What a designed minibinder's side chains do against a DUF7684 domain

The target is the DUF7684 domain-containing protein from unclassified Massilia, shown here as a sequence that may be only one domain of it: MPETPPPALIDVPTRVIVIVDAQVTPAWQTLVSQWLVRAGCLYMLAWGTDCSSWDNSVDWANIARFGGKAIPDDGFVVTTWHLDKPLEEVFWYAKNLAVHPAVRLERTILLEISAHSRRDELLQAYAST
The starting design is a minibinder of 63 residues: MKISIEFEADGDDLEFKVGDKWYYLSADEDADEFLKAINEILAENGGTKPFENQPPLRRIDVN

Co-folded model of the target and the binder:
Amino acid sequence: MPETPPPALIDVPTRVIVIVDAQVTPAWQTLVSQWLVRAGCLYMLAWGTDCSSWDNSVDWANIARFGGKAIPDDGFVVTTWHLDKPLEEVFWYAKNLAVHPAVRLERTILLEISAHSRRDELLQAYAST
Amino acid sequence: MKISIEFEADGDDLEFKVGDKWYYLSADEDADEFLKAINEILAENGGTKPFENQPPLRRIDVN
Repeated sequence: MPETPPPALIDVPTRVIVIVDAQVTPAWQTLVSQWLVRAGCLYMLAWGTDCSSWDNSVDWANIARFGGKAIPDDGFVVTTWHLDKPLEEVFWYAKNLAVHPAVRLERTILLEISAHSRRDELLQAYAST
Repeated sequence: MKISIEFEADGDDLEFKVGDKWYYLSADEDADEFLKAINEILAENGGTKPFENQPPLRRIDVN
């Protein structure tokens, strides 16, 4: 049998850096954002194509998850967007400044939204920041 | 054509409609299975707006 599968996001409060190198439609963006807030993302940093729209989409998804009721402090998603900055600056921000006001964030992931994978490039950039 | 997406307001699972078809995705499944499901929905609907030519999702763990 295969070994233990990778853990789902919802088992650890997670910081997600959304790295966008593609135009996306509002419907696709909404689907991804709804997943993020339900999958355990509590801090989302957006960089790349139309990054402010990702910030807005995740904010709306956070509200929708709680049905328009008050969002509890430990379910509130902090969002930032980083326009016209090198990606390494965003990684530095994630490592040093992206602190959630109520929850210790123990895991960070990158979510790459691109036609072509740059996995090794992104891992190297993150490690060297 | 406009595709509506309806989400359960007070839950951790995703239930949504793309055109006339309903999808259910559990957020407590393992990460690879969930991302595969999301990307398969894209592949199945990629010939129809608004999913035409949309990129896949890739998770990269850094810690």
Every structure and every binding outcome described here came out of a structure prediction model; none was measured in a laboratory.

The first variant carried three mutations, D10K, E29D and A31P. Once they were in the sequence, predicted affinity was about the same, so the starting design remained the working design. Asp10, in a binder loop, had formed a salt bridge with the target's Lys69, and lysine in its place made no steady contact. Asp29, in another loop, picked up a salt bridge with the target's Arg107. At the start of the binder's first helix, Pro31 packed against the target's Trp35, where Ala31 had touched its Ala8. One salt bridge lost and another gained may roughly have cancelled out.

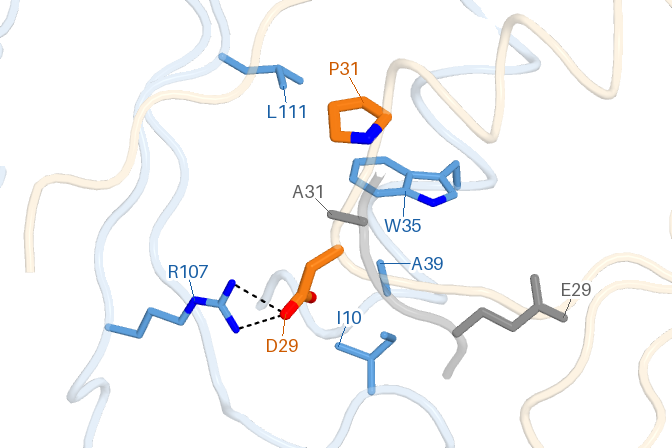
A31P and E29D in close-up, with the old side chains in gray, the new ones in orange, and target residues including Trp35 and Arg107 in blue. Each close-up shows one of several predicted models, with close polar atoms joined by dashes; the description keeps to bonds found in a majority of the models.

The next variant had one mutation, R59Y, in the binder's third strand. Compared with the working design, it was predicted to be equivalent, and it was not adopted. Arg59 had packed on the target's Ile109 and used its side chain to hydrogen-bond to the backbone of Pro7, but it also lay close to Arg107, which has the same charge. Tyr59 kept Ile109 and added the target's Pro6. Losing the hydrogen bond may have offset the relief from two nearby positive charges.

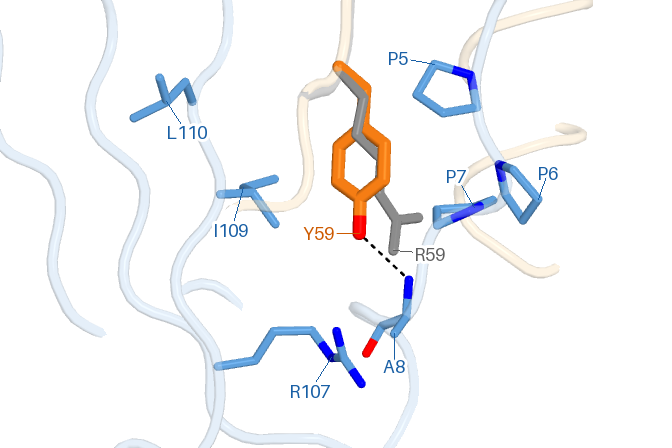
R59Y in close-up, with the target's Pro6, Arg107 and Ile109 among the residues drawn.

F16A and D30Y came together in the following variant. With both in the binder, binding to the target was predicted to stay much as it was, and the working design stood. Phe16, in the first strand, had packed on the target's Leu31, and alanine made no steady contact. Asp30, in a loop, had only grazed the target's Pro6 and Ala8, and tyrosine found no lasting partner either. The binder also shifted in the predicted pose, bringing its Leu35 onto the target's Trp28 and its Phe51 onto Ala27 and Leu31. Those new nonpolar contacts may have made up for the lost phenylalanine.

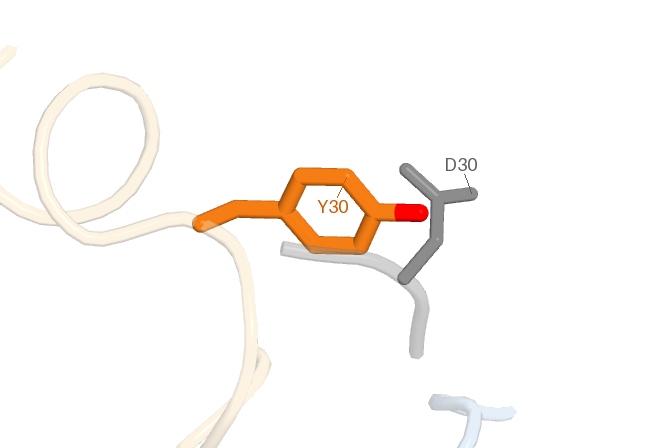
D30Y in close-up, with no target residue near enough to be drawn.

Next came F34V and I60Y. When introduced into this binder, the pair was predicted to have almost no effect on binding, and neither was kept. Phe34, in the helix, had packed on the target's Trp35, a contact the smaller valine did not hold. Ile60, in the third strand, had paired backbone to backbone with the target's Leu110 and packed on Leu110, Arg119, Leu122 and Leu123. Tyr60 kept that pairing and most of the packing, and its side chain added hydrogen bonds to Glu112 and Ser117. Those polar contacts may have balanced the packing lost at position 34.

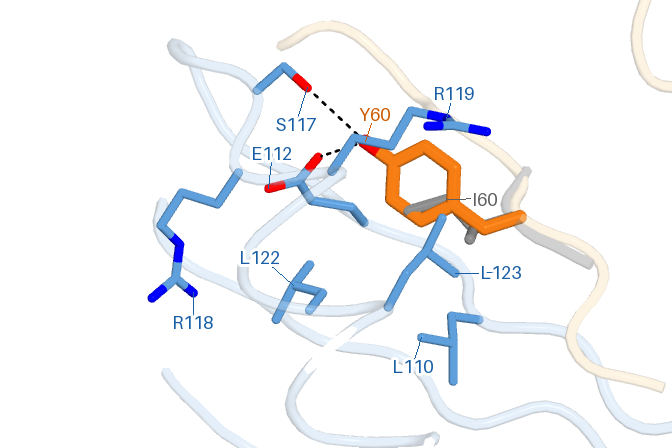
I60Y in close-up, with the target's Leu110, Glu112, Ser117 and Leu123 among the residues drawn.

L35V was tried alone. Once it was in the sequence, affinity was predicted to be about unchanged, and the working design stayed as it was. Leu35 sits in the helix and had packed on the target's Trp35. Valine, one carbon shorter, made no steady contact with the target. The rest of the interface was essentially undisturbed, so this one contact seems to have contributed little in this version of the binder.

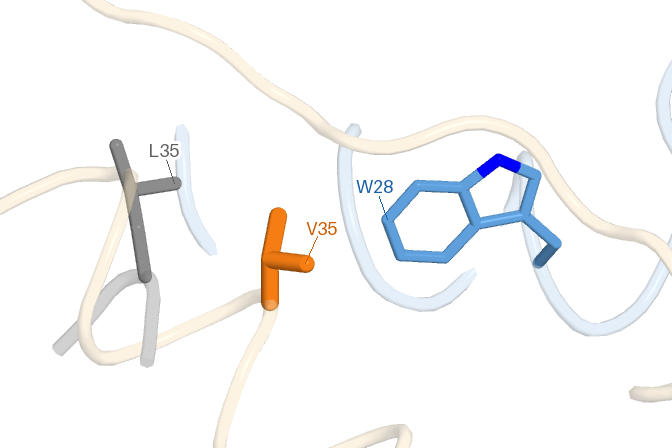
L35V in close-up, with the target's Trp28 drawn.

I5F and N63D formed the next variant. Measured against the working design, it was predicted to be equivalent, and it was set aside. In the loop at position 5, phenylalanine packed on the target's Ala27 just as isoleucine had. Near the binder's end, Asp63 repeated what Asn63 had done, packing on the target's Arg107 and Thr108 while its side chain hydrogen-bonded to the backbone of Thr108. Both replacements kept their own contacts, which fits the flat result, although the neighboring Val62 lost its backbone pairing with Thr108.

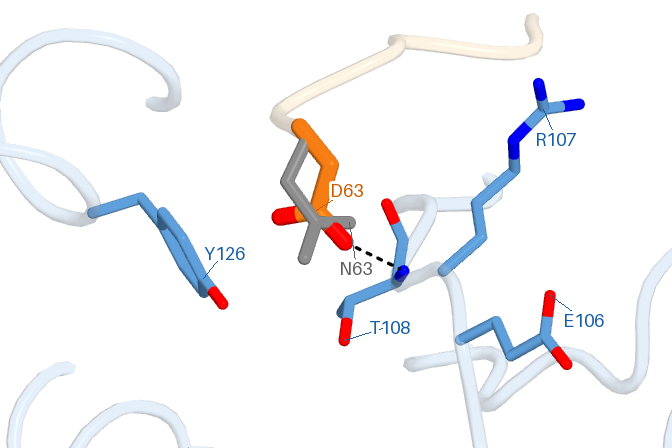
N63D in close-up, with the target's Glu106, Arg107, Thr108 and Tyr126 drawn.

The next variant combined D30W, P55V and D61T. Together in the binder, they were predicted to weaken binding to the target, and all three were dropped. In the working design, Pro55 sat in a loop and packed on the target's Ala22, Val24, Ile113 and Ser114, while Asp30 and Asp61 made only marginal contact. The model could not place this variant with any certainty, so its new contacts can't be read, and the loss can't be assigned to any one of the three.

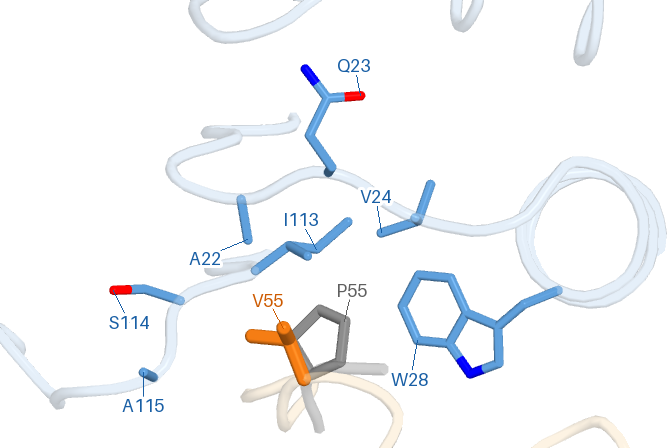
P55V in close-up, with the target's Ala22, Val24, Ile113 and Ser114 among the residues drawn.

P50V was a single mutation in a binder loop. When introduced into this binder, it was predicted to have little or no effect on binding, so proline stayed. Pro50 had made a backbone hydrogen bond to the target's Thr25 and packed on Thr25 and Ala27. Val50 kept the hydrogen bond but not the packing. The surviving backbone contact may be why so little changed.

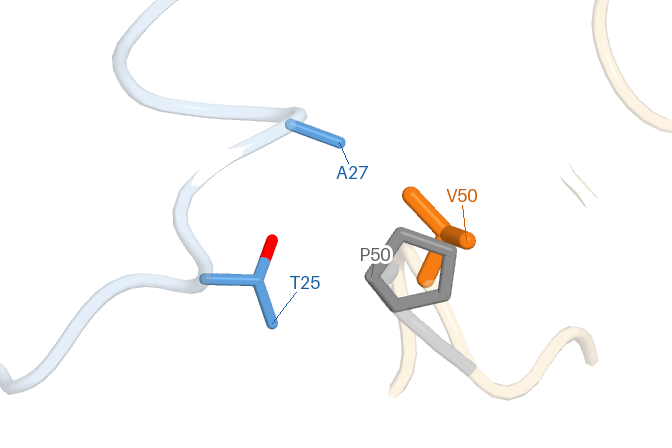
P50V in close-up, with the target's Thr25 and Ala27 drawn.

L14H and D61N came next. Once they were in the sequence, predicted affinity was about the same, and neither was carried forward. Leu14, in a loop, had packed on the target's Gln34, Trp35 and Arg38, whereas the more polar histidine held no steady contact. Asn61, in the third strand, stayed at the margin near Thr108, Ile109 and Leu123, as aspartate had. The pose shifted again, with the binder's Phe7 moving onto the target's Arg38 and its Phe51 onto Ala27 and Leu31. Gains by these two aromatic residues may have covered the loss at position 14.

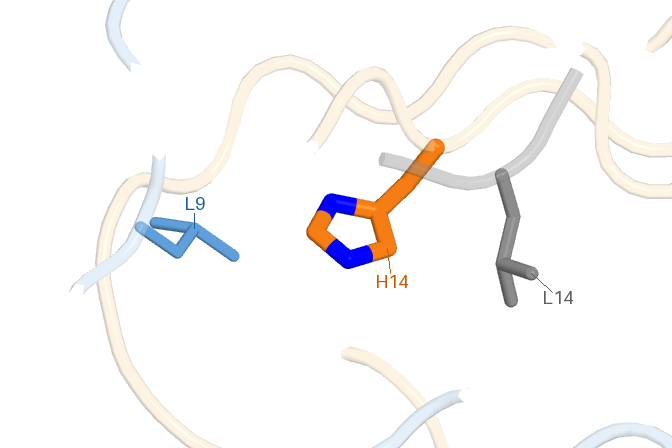
L14H in close-up, with the target's Leu9 drawn.

D10E and G11Y changed two neighboring loop residues. Next to the working design, this variant was predicted to be equivalent, and it was not adopted. Asp10 had formed its salt bridge with the target's Lys69, and Gly11 had made a backbone hydrogen bond to Arg38. Glu10 and Tyr11 made no steady contact, even though glutamate keeps the negative charge. Elsewhere, the binder's Ala31 gained packing on the target's Trp35 and its Leu35 on Leu111, which may have compensated.

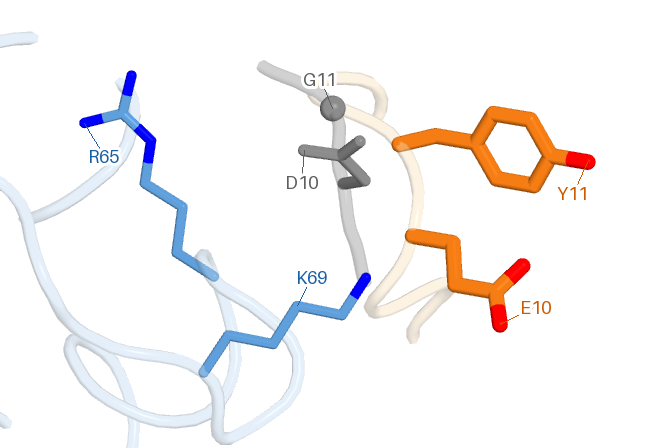
G11Y and D10E in close-up, with the target's Arg65 and Lys69 drawn.

A31I and L57I were introduced together. With both in the binder, binding to the target was predicted to strengthen, and this variant became the working design. In the helix, Ala31 had touched the target's Ala8, while Ile31 packed on its Trp35. In the third strand, Ile57 kept all of leucine's partners: Trp28, Val32, Leu111 and Ile113. A larger nonpolar side chain against Trp35 may have helped. That can't be the whole story, since Pro31 had reached the same tryptophan without a gain in a variant with other changes.

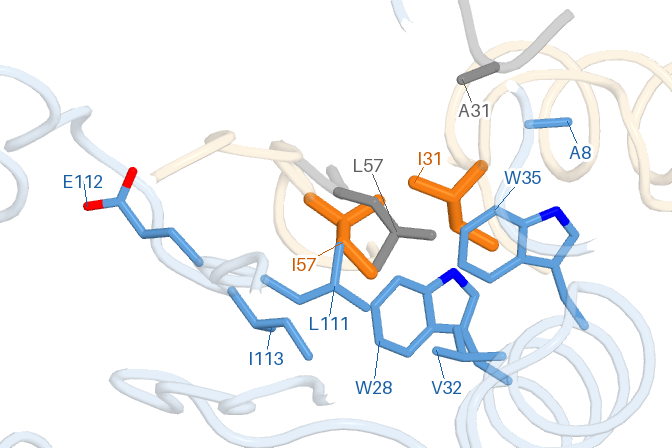
L57I and A31I in close-up, with the target's Trp28, Val32, Trp35, Leu111 and Ile113 among the residues drawn.

A37K and L42V, both in the helix, were added to that design. When introduced into this binder, they were predicted to improve binding, and both were kept. Neither position had a steady contact with the target in the working design, and neither gained one. The contacts therefore don't explain the improvement, and the two mutations can't be told apart.

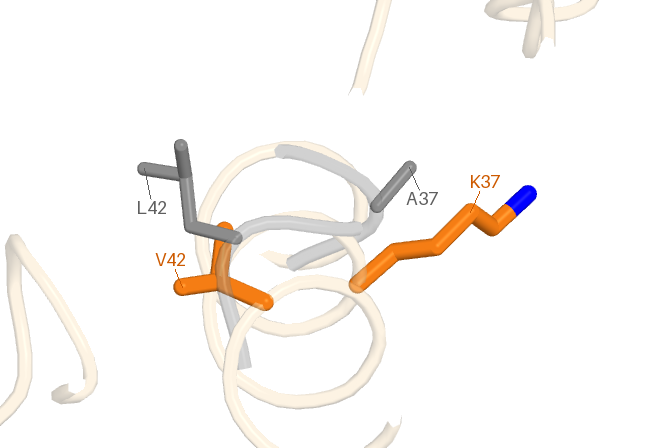
A37K and L42V in close-up, with no target residue near enough to be drawn.

F7I then altered a single loop residue. Once it was in the sequence, affinity was predicted to be lower, so phenylalanine stayed. Phe7 had packed on the target's Leu31 and Gln34, and Ile7 kept only Gln34. Isoleucine is also nonpolar, but it lacks the broad aromatic ring, which is probably what reached across both residues.

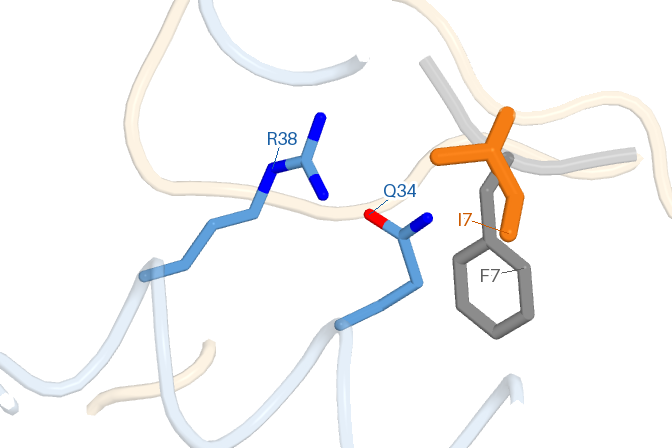
F7I in close-up, with the target's Gln34 and Arg38 drawn.

N63A was another single mutation. Compared with the working design, it was predicted to be equivalent, and the asparagine was retained. Asn63 had packed on the target's Arg107 and Thr108, with a side-chain hydrogen bond to the backbone of Thr108. Alanine can't make that bond, but the binder's own backbone at position 63 now paired with Thr108. One hydrogen bond may simply have stood in for the other.

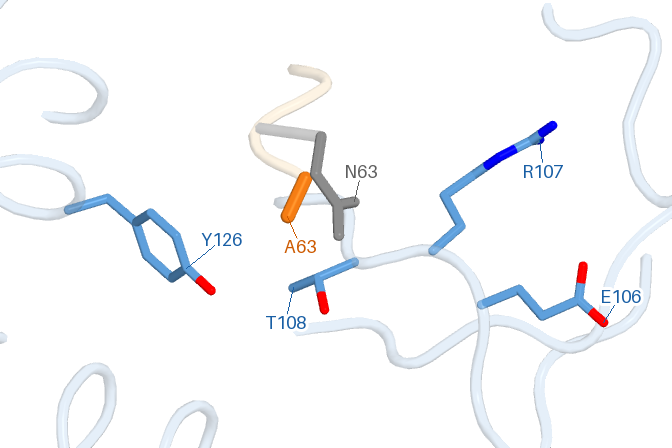
N63A in close-up, with the target's Glu106, Arg107, Thr108 and Tyr126 drawn.

The next variant held F51N, D61G and V62A. Together in the binder, they were predicted to weaken binding to the target, and none was kept. Phe51, in a loop, had packed on the target's Ala27, Trp28 and Leu31, and asparagine held none of them. Val62 had paired with the backbone of Thr108 and packed on Thr108, Leu110 and Tyr126, but Ala62 made only passing contact. Gly61 did gain a backbone pairing with Leu110. The loss of nonpolar surface at positions 51 and 62 is a likely reason, though their shares can't be separated.

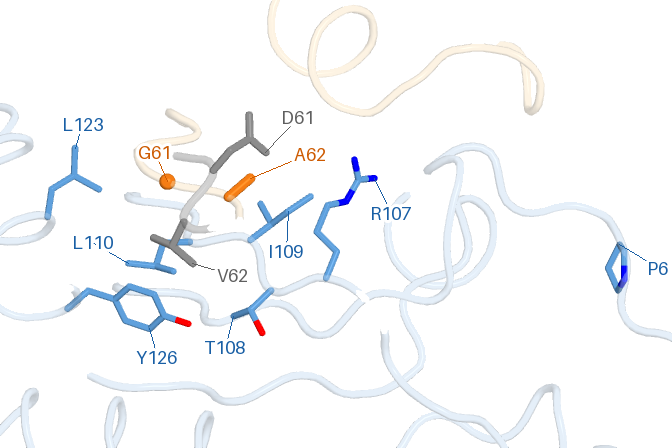
V62A and D61G in close-up, with the target's Thr108, Leu110, Leu123 and Tyr126 among the residues drawn.

L25K stood alone, in a binder loop. When introduced into this binder, it was predicted to improve binding, and it joined the working design. Leu25 had no steady contact with the target, while Lys25 packed on its Trp35. Lysine's long chain can lie against an aromatic ring while its charge stays in water, which may be why it did well here. With no other mutation present, the predicted gain belongs to this one.

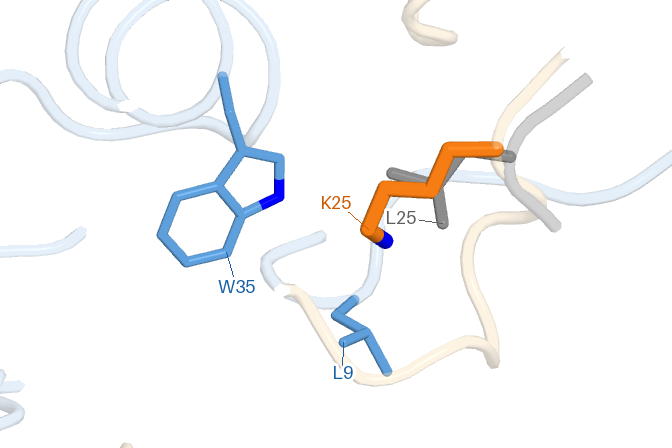
L25K in close-up, with the target's Leu9 and Trp35 drawn.

F7N and F51A removed two aromatic side chains at once. Once they were in the sequence, affinity was predicted to be far lower, and both phenylalanines stayed. Phe7 had packed on the target's Leu31 and Gln34, and Phe51 on Ala27, Trp28 and Leu31. Asn7 merely skimmed Arg38, and Ala51 touched nothing steadily. The pose moved, and the binder's Ile3, Ile5 and Phe16 picked up contacts on the target's Ala27, Thr30 and Leu31, evidently without making good the loss of so much nonpolar surface.

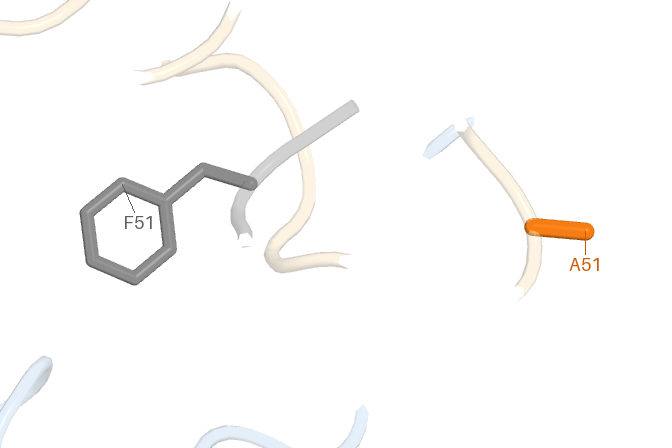
F51A in close-up, with no target residue near enough to be drawn.

D13Y, I57V and R59E made up the next variant. Against the working design it was predicted to be better, and all three were carried forward. In its loop, Asp13 had barely met the target's Arg38, whereas Tyr13 packed on Pro6, Pro7 and Ala8. Val57 kept Trp28, Leu111 and Ile113 but let go of Val32. Glu59 packed on Trp35 and ended the closeness of two positive charges at Arg107. The added aromatic contact at position 13 is a plausible contributor, but nothing here isolates it from the other two.

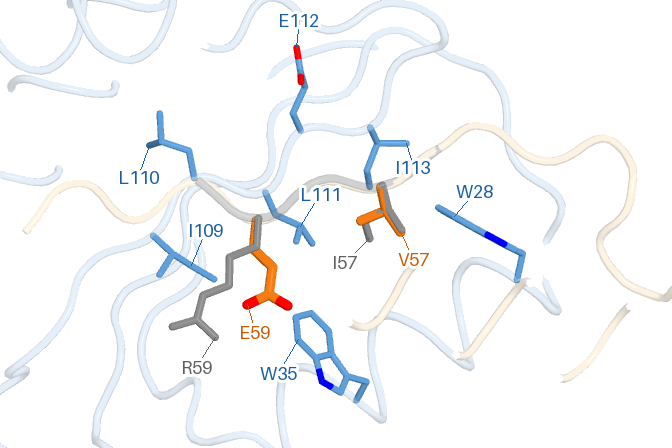
R59E and I57V in close-up, with the target's Trp28, Trp35, Ile109, Leu111 and Ile113 among the residues drawn.

L35F and E59R were then combined, the second restoring the original arginine. With both in the binder, binding to the target was predicted to weaken, and neither was kept. Phe35 held leucine's contacts with the target's Trp28 and Leu31 and added Val32. Arg59 went back to packing on Ile109, near the like-charged Arg107, and gave up Trp35. The returning charge conflict may be part of the reason, but the larger side chain at position 35 could also have played a role.

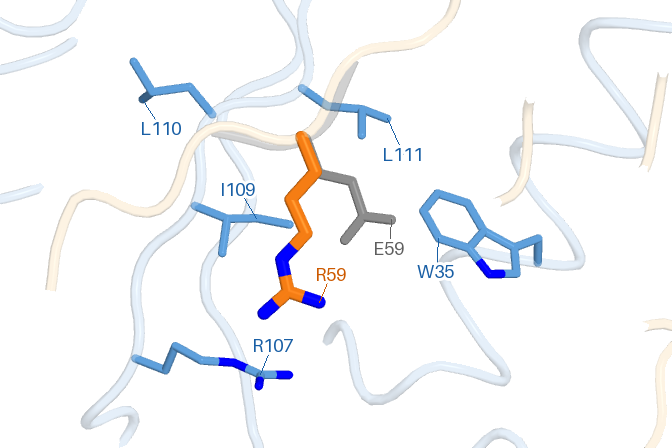
E59R in close-up, with the target's Trp35, Arg107 and Ile109 among the residues drawn.

The best design overall was therefore the one that brought in D13Y, I57V and R59E on top of the earlier gains. It is predicted to bind far better than the starting design, from which it differs by D13Y, L25K, A31I, A37K, L42V, L57V and R59E: MKISIEFEADGDYLEFKVGDKWYYKSADEDIDEFLKKINEIVAENGGTKPFENQPPVREIDVN

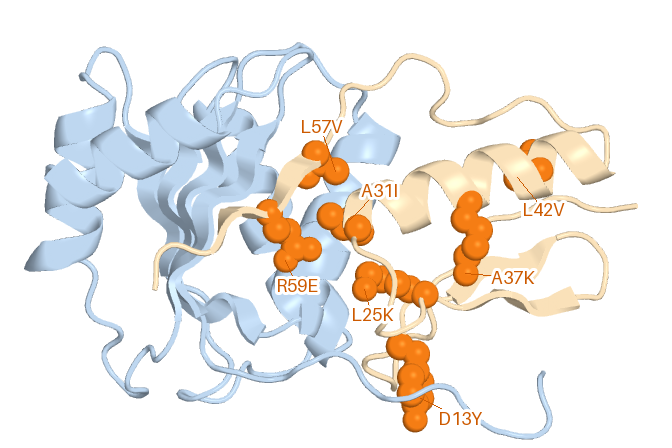
The whole final complex, with the target in pale blue, the binder in pale orange, and the side chains that differ from the start as orange spheres.

What the predictions favor most clearly on this target is aromatic, nonpolar packing from two binder loops. Phe7 covers the target's Leu31 and Gln34, and Phe51 covers Ala27, Trp28 and Leu31. Even isoleucine was predicted to be worse at position 7. Both replacements of Phe51 came in weaker variants, though always alongside other mutations. Small or polar side chains are best avoided at these two places.

The target's Trp35 favors a long or bulky partner. Lysine at position 25 has the cleanest support, because it was tested alone. Isoleucine at 31 and glutamate at 59 also pack there in the final design, but each arrived with other mutations. At 59, arginine sits near the target's Arg107 and is better avoided, while tyrosine was neutral. Tyrosine at 13, against Pro6, Pro7 and Ala8, looks promising with the same caution.

Along the third strand and just past it, Arg58, Ile60 and Val62 pair with the backbone of the target's Glu112, Leu110 and Thr108, and that pairing is worth preserving. Position 57 suits a branched nonpolar side chain such as valine or isoleucine. Positions 10, 50 and 63 tolerated their substitutions, so they offer room for change but little sign of gain. The benefit seen with A37K and L42V is predicted but unexplained, and makes a weaker guide than the contacts at 7, 25 and 51.